# An antibody Fv against a DUF2190 family protein

The surface this antibody covered on its target, a DUF2190 family protein from Eubacteriales, spanned a short helix, several strands and nearby loops. It mixed small hydrophobic side chains with charged and polar ones. All structures here were modelled, and every binding outcome is a prediction drawn from those models rather than a measurement.

Target sequence: MNYNQIGDVTATFRTSGNVLVGDLVSLKENSTVQSAAADEEIIGVCVSKNGIYAGVQVRGGVTVACADSALKVGYRQLKAAADNKIALGTAGAYHLVVSVDTAAETAMVLL

Starting binder: VH: EVQLVESGGGLVQPKGSLKLSCAASGFTLSNNVMNWVRQAPGKGLEWVARILVKEMNYVTYYADSVKDRFTISRDDSQSMLYLQMNNLKTEDTAMYYCVRGNGDYWGQGTSVTVSS VL: DIQMTQSPASLSASVGETVTITCRASGNIDKYLAWFQQKQGKSPQLLVYNANTLEDGVPSRFSGSGSGTQYSLKINSLQPEDFGSYYCQHHYSSPYTFGGGTKLEIK

A model of the two together, with the target as the first chain:
Amino acid sequence: MNYNQIGDVTATFRTSGNVLVGDLVSLKENSTVQSAAADEEIIGVCVSKNGIYAGVQVRGGVTVACADSALKVGYRQLKAAADNKIALGTAGAYHLVVSVDTAAETAMVLL
Amino acid sequence: EVQLVESGGGLVQPKGSLKLSCAASGFTLSNNVMNWVRQAPGKGLEWVARILVKEMNYVTYYADSVKDRFTISRDDSQSMLYLQMNNLKTEDTAMYYCVRGNGDYWGQGTSVTVSS
Amino acid sequence: DIQMTQSPASLSASVGETVTITCRASGNIDKYLAWFQQKQGKSPQLLVYNANTLEDGVPSRFSGSGSGTQYSLKINSLQPEDFGSYYCQHHYSSPYTFGGGTKLEIK
Repeated sequence: MNYNQIGDVTATFRTSGNVLVGDLVSLKENSTVQSAAADEEIIGVCVSKNGIYAGVQVRGGVTVACADSALKVGYRQLKAAADNKIALGTAGAYHLVVSVDTAAETAMVLL
Repeated sequence: EVQLVESGGGLVQPKGSLKLSCAASGFTLSNNVMNWVRQAPGKGLEWVARILVKEMNYVTYYADSVKDRFTISRDDSQSMLYLQMNNLKTEDTAMYYCVRGNGDYWGQGTSVTVSS
Repeated sequence: DIQMTQSPASLSASVGETVTITCRASGNIDKYLAWFQQKQGKSPQLLVYNANTLEDGVPSRFSGSGSGTQYSLKINSLQPEDFGSYYCQHHYSSPYTFGGGTKLEIK
């Protein structure tokens, strides 16, 4: 089942640093995103760039990298990990993990 | 049964090139993150490169020792993993292993010797 | 880059003894750590992943533990087939480095 584009919400943010399409992003400051560093709160995924601006999907389904085999389906608190991955966090918003694919090292998440 | 079979190793001079292949069978290659790992004679294991799946845009990662000289790639339709090795150095002499995911399956390796 | 310091580099032990091999990471790897066994002339085989999860088919005398930067592989009641080389590897971030290895020899 494909959850992409189900209820997607995209907003435009200014970028700090070299944000790439596919990056998990965090807020650096007002209306400005950066590529999420390990342990940072994830606000979305960069889906487009135009100069210093990025289109960021903040709601809806995304496929993201993970290497944490403890990640299970259900509502989970998530954080950024190294290498543009998600990991289980201990604080922050809950996200619905729809599926985990351990062979591909990916998860489908509703933001 | 899962099998990973490496080929393409051999003797090559410094600054030369070589392309290694890994034929995968018994599983769906396209669903799996893949790696190359090497082992110099009498030495330990050294991770070389990793390639993600199509859903993750085939993103690649390299050890600093091989960055800009080696290229990992895959052909999911042919169930093949590749390592293009350019500008080879004597310190690249090793057994090269094709490795699935977190290392649950390893090939038998293919030997590369870089010698003048 | 996260470096893995594995100790000891070599270890002699008798059948029936219990041994412990350690890996220290230069930074937090959040239990993204695997242990491999390599017998002479053979490819490595996975023993433990995620620091403490035993790979299917691996004898229960093997166990992994640790968190943060400190990890251990314990082998209870050594058997003749346990002699060989052991490596840790983190899977936290690129580069996905291995420890230097531990050669386990029969006394």

Numbering is sequential along each chain, not a standard antibody scheme. Binder residues are marked VH or VL, and all others belong to the target.

## The VL loops and CDR-H1

The first variant combined VL A51V and VL H91K. VL A51, in CDR-L2, had no stable target contact, while VL H91, in CDR-L3, only grazed target K85 and E105. Predicted binding improved on the starting design, and both mutations were carried forward.

VL K91 formed a salt bridge with E105 and a backbone hydrogen bond to K85, and VH E55 picked up contacts with T63. Since VL V51 still made no stable contact, the lysine's reach and positive charge were the likelier cause, though the mutations were not tested separately.

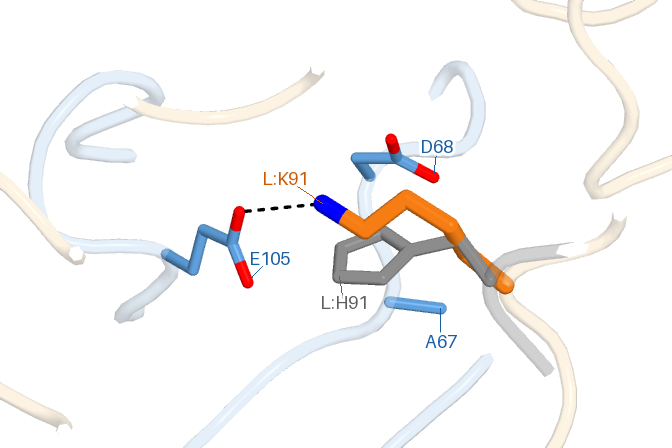
VL H91K near target A67, D68 and E105, with the old side chain gray, the new one orange and target residues blue. In every panel, a dashed line is a polar contact in that particular model; the text goes by what most predictions agree on, which may be fewer bonds.

Next came VH K54E, at a CDR-H2 position with no lasting target contact, and VL K91L, which replaced the lysine paired with E105. With these mutations, predicted affinity fell relative to the best design so far.

VH E54 stayed clear of the target, VL L91 merely brushed A67 and K85, and VL S94 lost a hydrogen bond to D83. Leucine cannot pair with a carboxylate, which probably explained the decline.

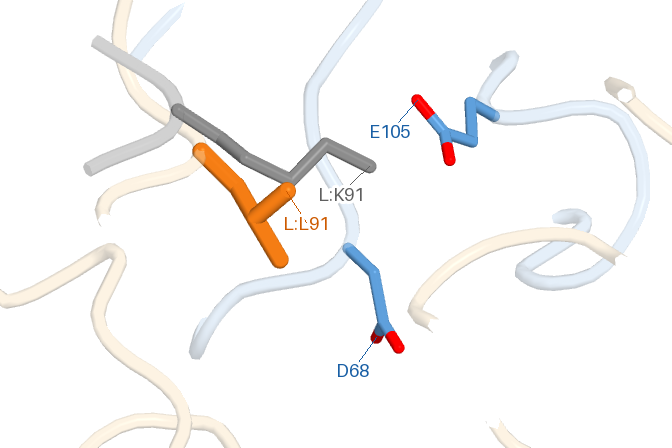
VL K91L beside target D68 and E105.

VL Y32F and VL S94D changed a CDR-L1 tyrosine resting on A67 and a CDR-L3 serine hydrogen-bonded to D83. The computed verdict was greatly reduced binding.

VL F32 still packed on A67 and also reached D68. VL D94 kept only the backbone bond to D83, and VL Y92 lost its bond to K85. Replacing a hydroxyl donor with a negative charge beside a target aspartate plausibly did most of the harm.

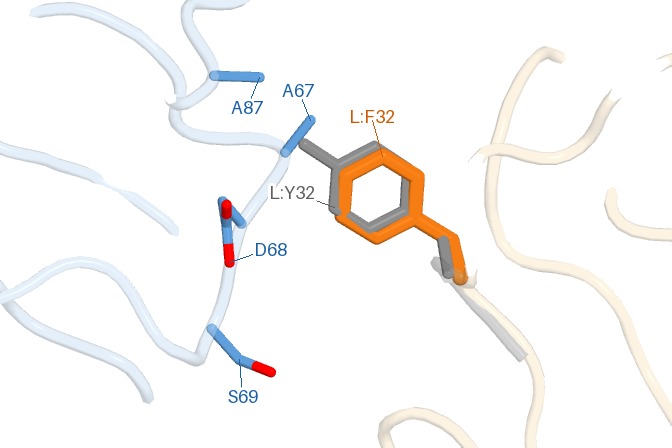
VL Y32F among target A67, D68, S69 and A87.

VH N31R altered a CDR-H1 residue whose backbone bonded to that of A104, while VL Y92H altered one with a backbone bond to K85. The predicted call was essentially no effect on binding, so neither was kept.

VH R31 retained the backbone bond and added a salt bridge to D101. However, VL H92 lost its bond, and VL D30 came near the like-charged D39. Gains and losses may have cancelled.

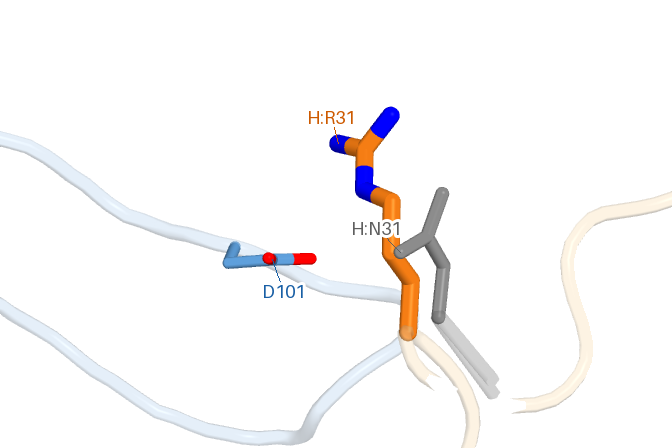
VH N31R with target D101.

VH N31K revisited the position bonded to A104, this time with VL K91F at the residue bridging to E105. This variant's modelled affinity decreased.

VH K31 kept the backbone bond without forming a salt bridge. VL F91 only skimmed A67 and K85, and VH E55 let go of T63. As with leucine, a hydrophobic side chain at VL 91 seemed a poor substitute for E105's charged partner.

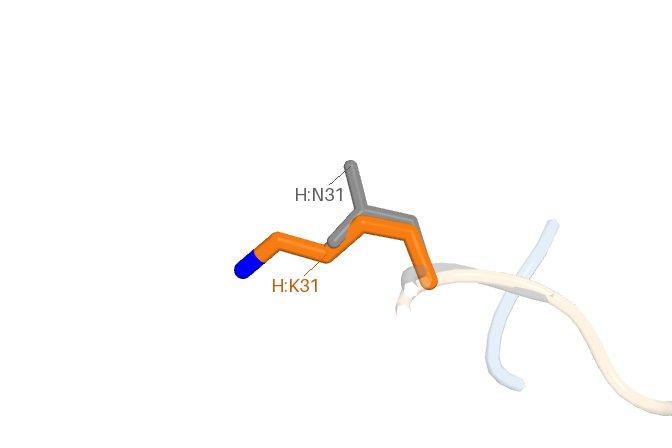
VH N31K, with no target residue close enough to be drawn.

VL Y32W and VL S94G returned to the tyrosine on A67 and the serine bonded to D83. The variant was predicted to bind the target worse.

VL W32 spread across A67, D68 and K85, but VL G94 kept only the backbone bond, and VH E55 again left T63. Both replacements at VL 94 removed the hydroxyl, suggesting that it mattered, although each came with a change at VL 32.

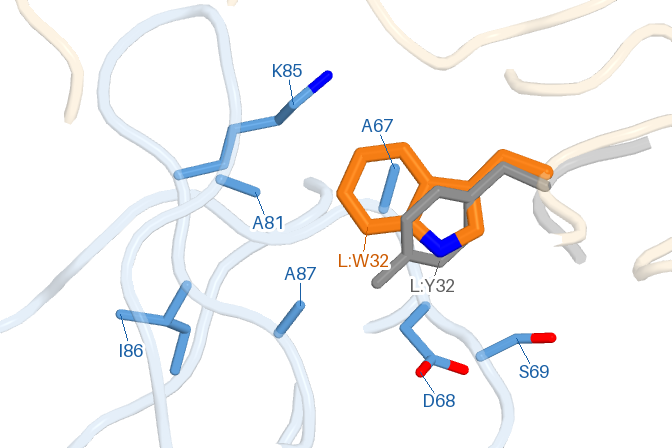
VL Y32W with target A67, D68, S69, A81, K85, I86 and A87.

VH N32F and VL N50Y put aromatic rings at lightly engaged positions: VH N32 grazed A103, and VL N50 grazed D68, S69 and A70. The model showed no real change from the best design so far, which was retained.

The rings packed on A103 and A70 respectively, while VL D30 again approached D39. Extra packing on such small side chains apparently offered little net benefit.

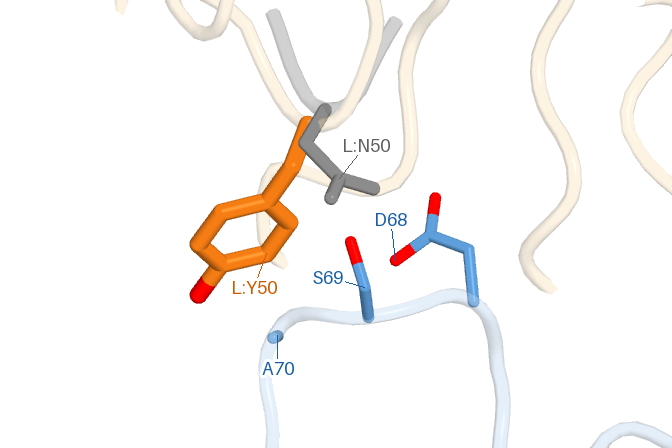
VL N50Y beside target D68, S69 and A70.

VL Y92I and VL Y96P replaced CDR-L3 tyrosines that both hydrogen-bonded to K85, the former through a backbone bond. With this pair, expected affinity dropped.

VL I92 preserved its bond, whereas VL P96 had no stable contact, and VH E55 lost a bond to T63. Proline lacks tyrosine's reach and hydroxyl and restricts the backbone, making it the more likely culprit.

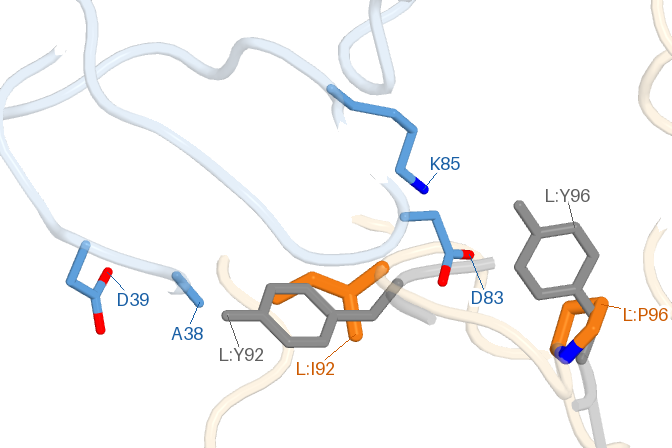
VL Y92I and VL Y96P with target A38, D39, D83 and K85.

## The VH loops around the target helix

In CDR-H3, VH N102K replaced a residue in glancing contact with E105, and VH D104S replaced one with no stable contact. The computed verdict was improved binding, and both mutations joined the best design so far.

The pose shifted. VH K102 packed on target T102, A103 and E105 and bonded backbone to backbone with A103. VH N31 now bonded to D101 and T106, and VH N32 packed on A104, while earlier CDR-H1 backbone bonds to the helix were lost. Lysine's long chain probably suited this shallow surface. VH S104 made no stable contact, but removing a negative charge near an acidic patch may also have helped.

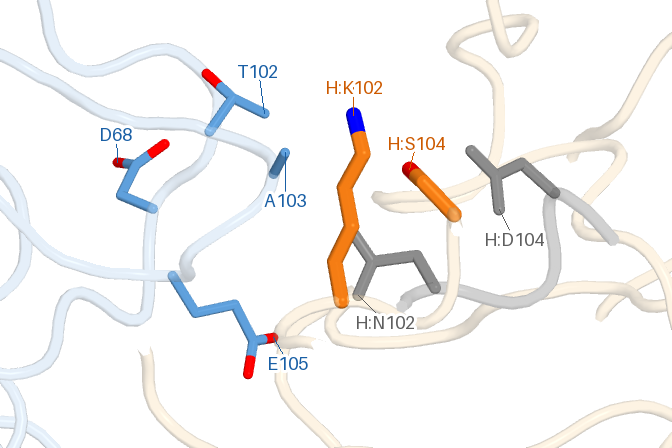
VH N102K and VH D104S with target D68, T102, A103 and E105.

VH N31H changed the asparagine now bonded to D101 and T106, and VH R100I changed a CDR-H3 arginine that lightly touched D101 and A103. Here the prediction was weaker binding.

VH H31 held only the backbone bond to T106, VH I100 brushed A103 and A104, and VH E55 lost a bond to the T63 backbone. Removing both a hydrogen bond and a positive charge near D101 may have been the cost.

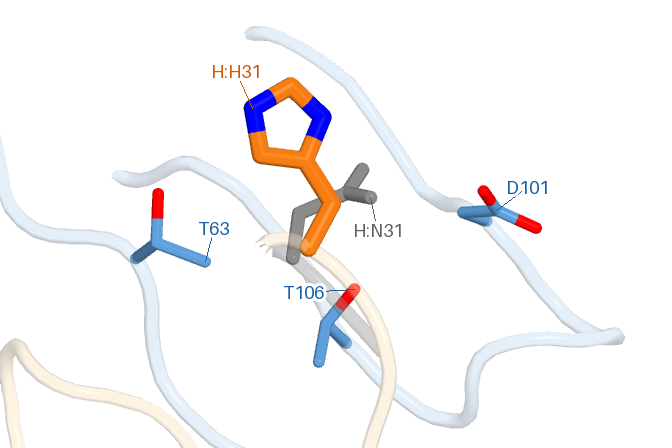
VH N31H near target T63, D101 and T106.

VH N31T altered the same partner of D101 and T106, alongside VH L52M at a CDR-H2 residue that grazed A65, D83 and N84. The variant's predicted affinity decreased.

VH T31 also lost the bond to D101, although VH R100 gained a salt bridge there. VH M52 packed on A65, but VH M56 left L24, VH V59 left G22, and VH Y61 lost its bond to N84. The longer methionine may have unsettled its neighbours.

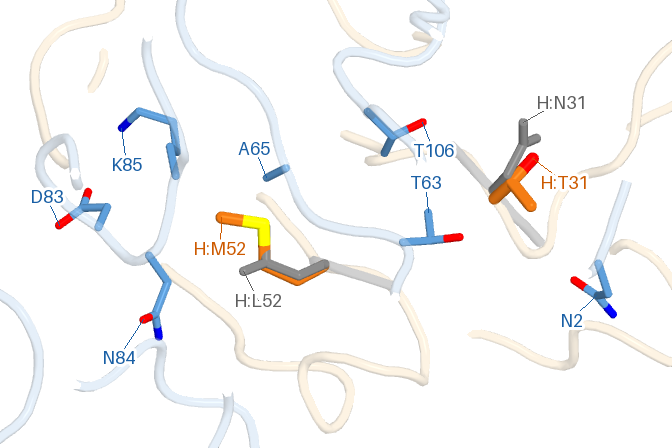
VH N31T and VH L52M with target N2, T63, A65, D83, N84, K85 and T106.

## CDR-H2 and the neighbouring loops

VH E55G and VH M56H changed adjacent residues. VH E55 had hydrogen-bonded to N4 and T63 and packed on V62 and T63, while VH M56 lay against L24, V64, A65 and N84. The variant was predicted to bind the target better and became the best design so far.

VH H56 kept that packing, extended it to G22, and hydrogen-bonded to the backbone at G22, A65 and N84. VH G55 made only light contact and VH N57 lost a bond to V21, but VH L52 and VH V53 settled onto A65 and T106. Histidine's flat, polar ring seemed suited to a hydrophobic patch edged with backbone groups, and glycine may have let the loop accommodate it.

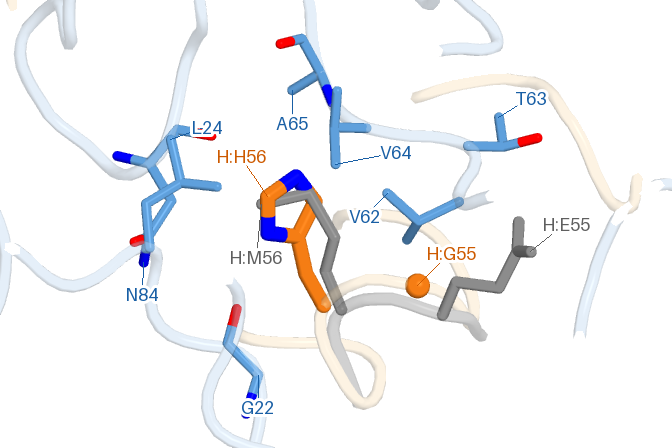
VH M56H and VH E55G with target G22, L24, V62, T63, V64, A65 and N84.

Back in CDR-L3, VL K91Q replaced the lysine bridging to E105, and VL Y96L replaced the tyrosine by then bonded to D83 and K85. The prediction was a large step down from the best design so far.

The model could not place this variant reliably, so its contacts were unknown. Losing the charge and the hydroxyl together may have left the loop without enough polar anchoring.

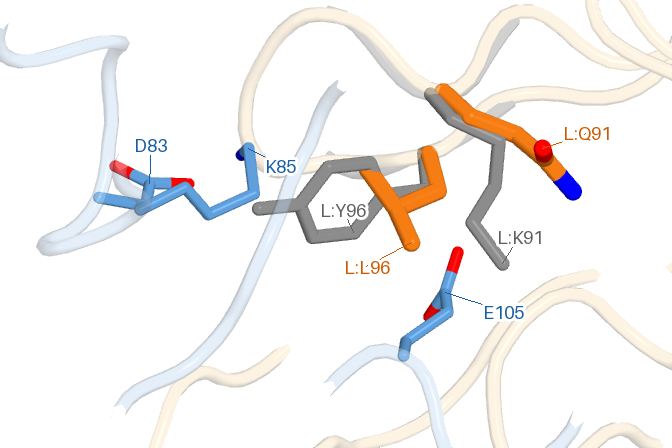
VL Y96L and VL K91Q laid onto the earlier design's pose, with target D83, K85 and E105.

VH L52M, at a leucine now resting on A65, was paired with VH H56I, at the histidine bonded to G22, A65 and N84. With these mutations, computed affinity fell.

VH M52 still packed on A65, but VH I56 packed only on V64. VH N57 regained its bond to V21, while VH Y61 again lost its bond to N84. Isoleucine's side chain cannot hydrogen-bond, a likely reason for the drop, though the methionine may have contributed.

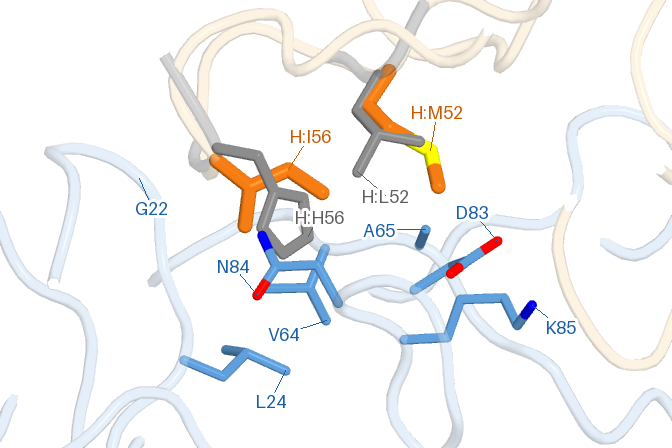
VH H56I and VH L52M with target G22, L24, V64, A65, D83, N84 and K85.

VH N32F and VH N57I replaced asparagines packed on A104 and V21 respectively. The modelled verdict was roughly unchanged binding, and neither was kept.

VH F32 extended its packing to A103, and VH I57 to G22. Meanwhile, VH H56 lost its packing on A65, and VL Y49 and VL N50 lost contact with S69, perhaps offsetting the gains.

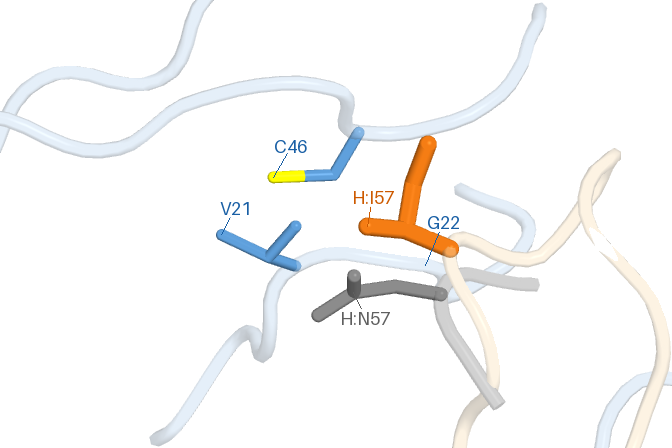
VH N57I near target V21, G22 and C46.

## What the target wants from a binder

The best design overall carried VL A51V and H91K with VH E55G, M56H, N102K and D104S. It was predicted to bind far better than the start, with a confidently modelled interface.

Final binder: VH: EVQLVESGGGLVQPKGSLKLSCAASGFTLSNNVMNWVRQAPGKGLEWVARILVKGHNYVTYYADSVKDRFTISRDDSQSMLYLQMNNLKTEDTAMYYCVRGKGSYWGQGTSVTVSS VL: DIQMTQSPASLSASVGETVTITCRASGNIDKYLAWFQQKQGKSPQLLVYNVNTLEDGVPSRFSGSGSGTQYSLKINSLQPEDFGSYYCQHKYSSPYTFGGGTKLEIK

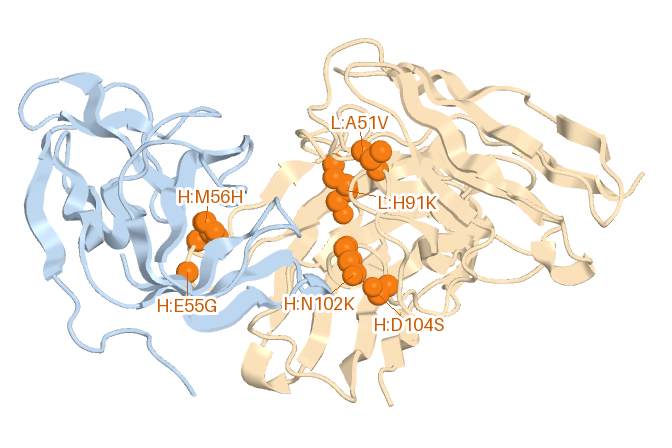
The whole final complex, with the target pale blue, the binder pale orange and side chains that differ from the start as orange spheres.

Because mutations came in pairs, lessons about single positions remain inferences. The predictions favored positive charge at target E105, supplied by VL K91 and VH R50, and hydroxyl side chains near D83, N84 and K85, as at VL S94, VL Y96 and VH Y61. They also favored a long lysine at VH 102 along the helix, and a ring able to both pack and hydrogen-bond at VH 56, with glycine beside it.

They disfavored uncharged replacements at VL 91, an acid or glycine at VL 94, loss of the tyrosine at VL 96, methionine at VH 52 and isoleucine at VH 56. Extra hydrophobic bulk at VH 32, VH 57 and VL 50 brought no clear predicted gain.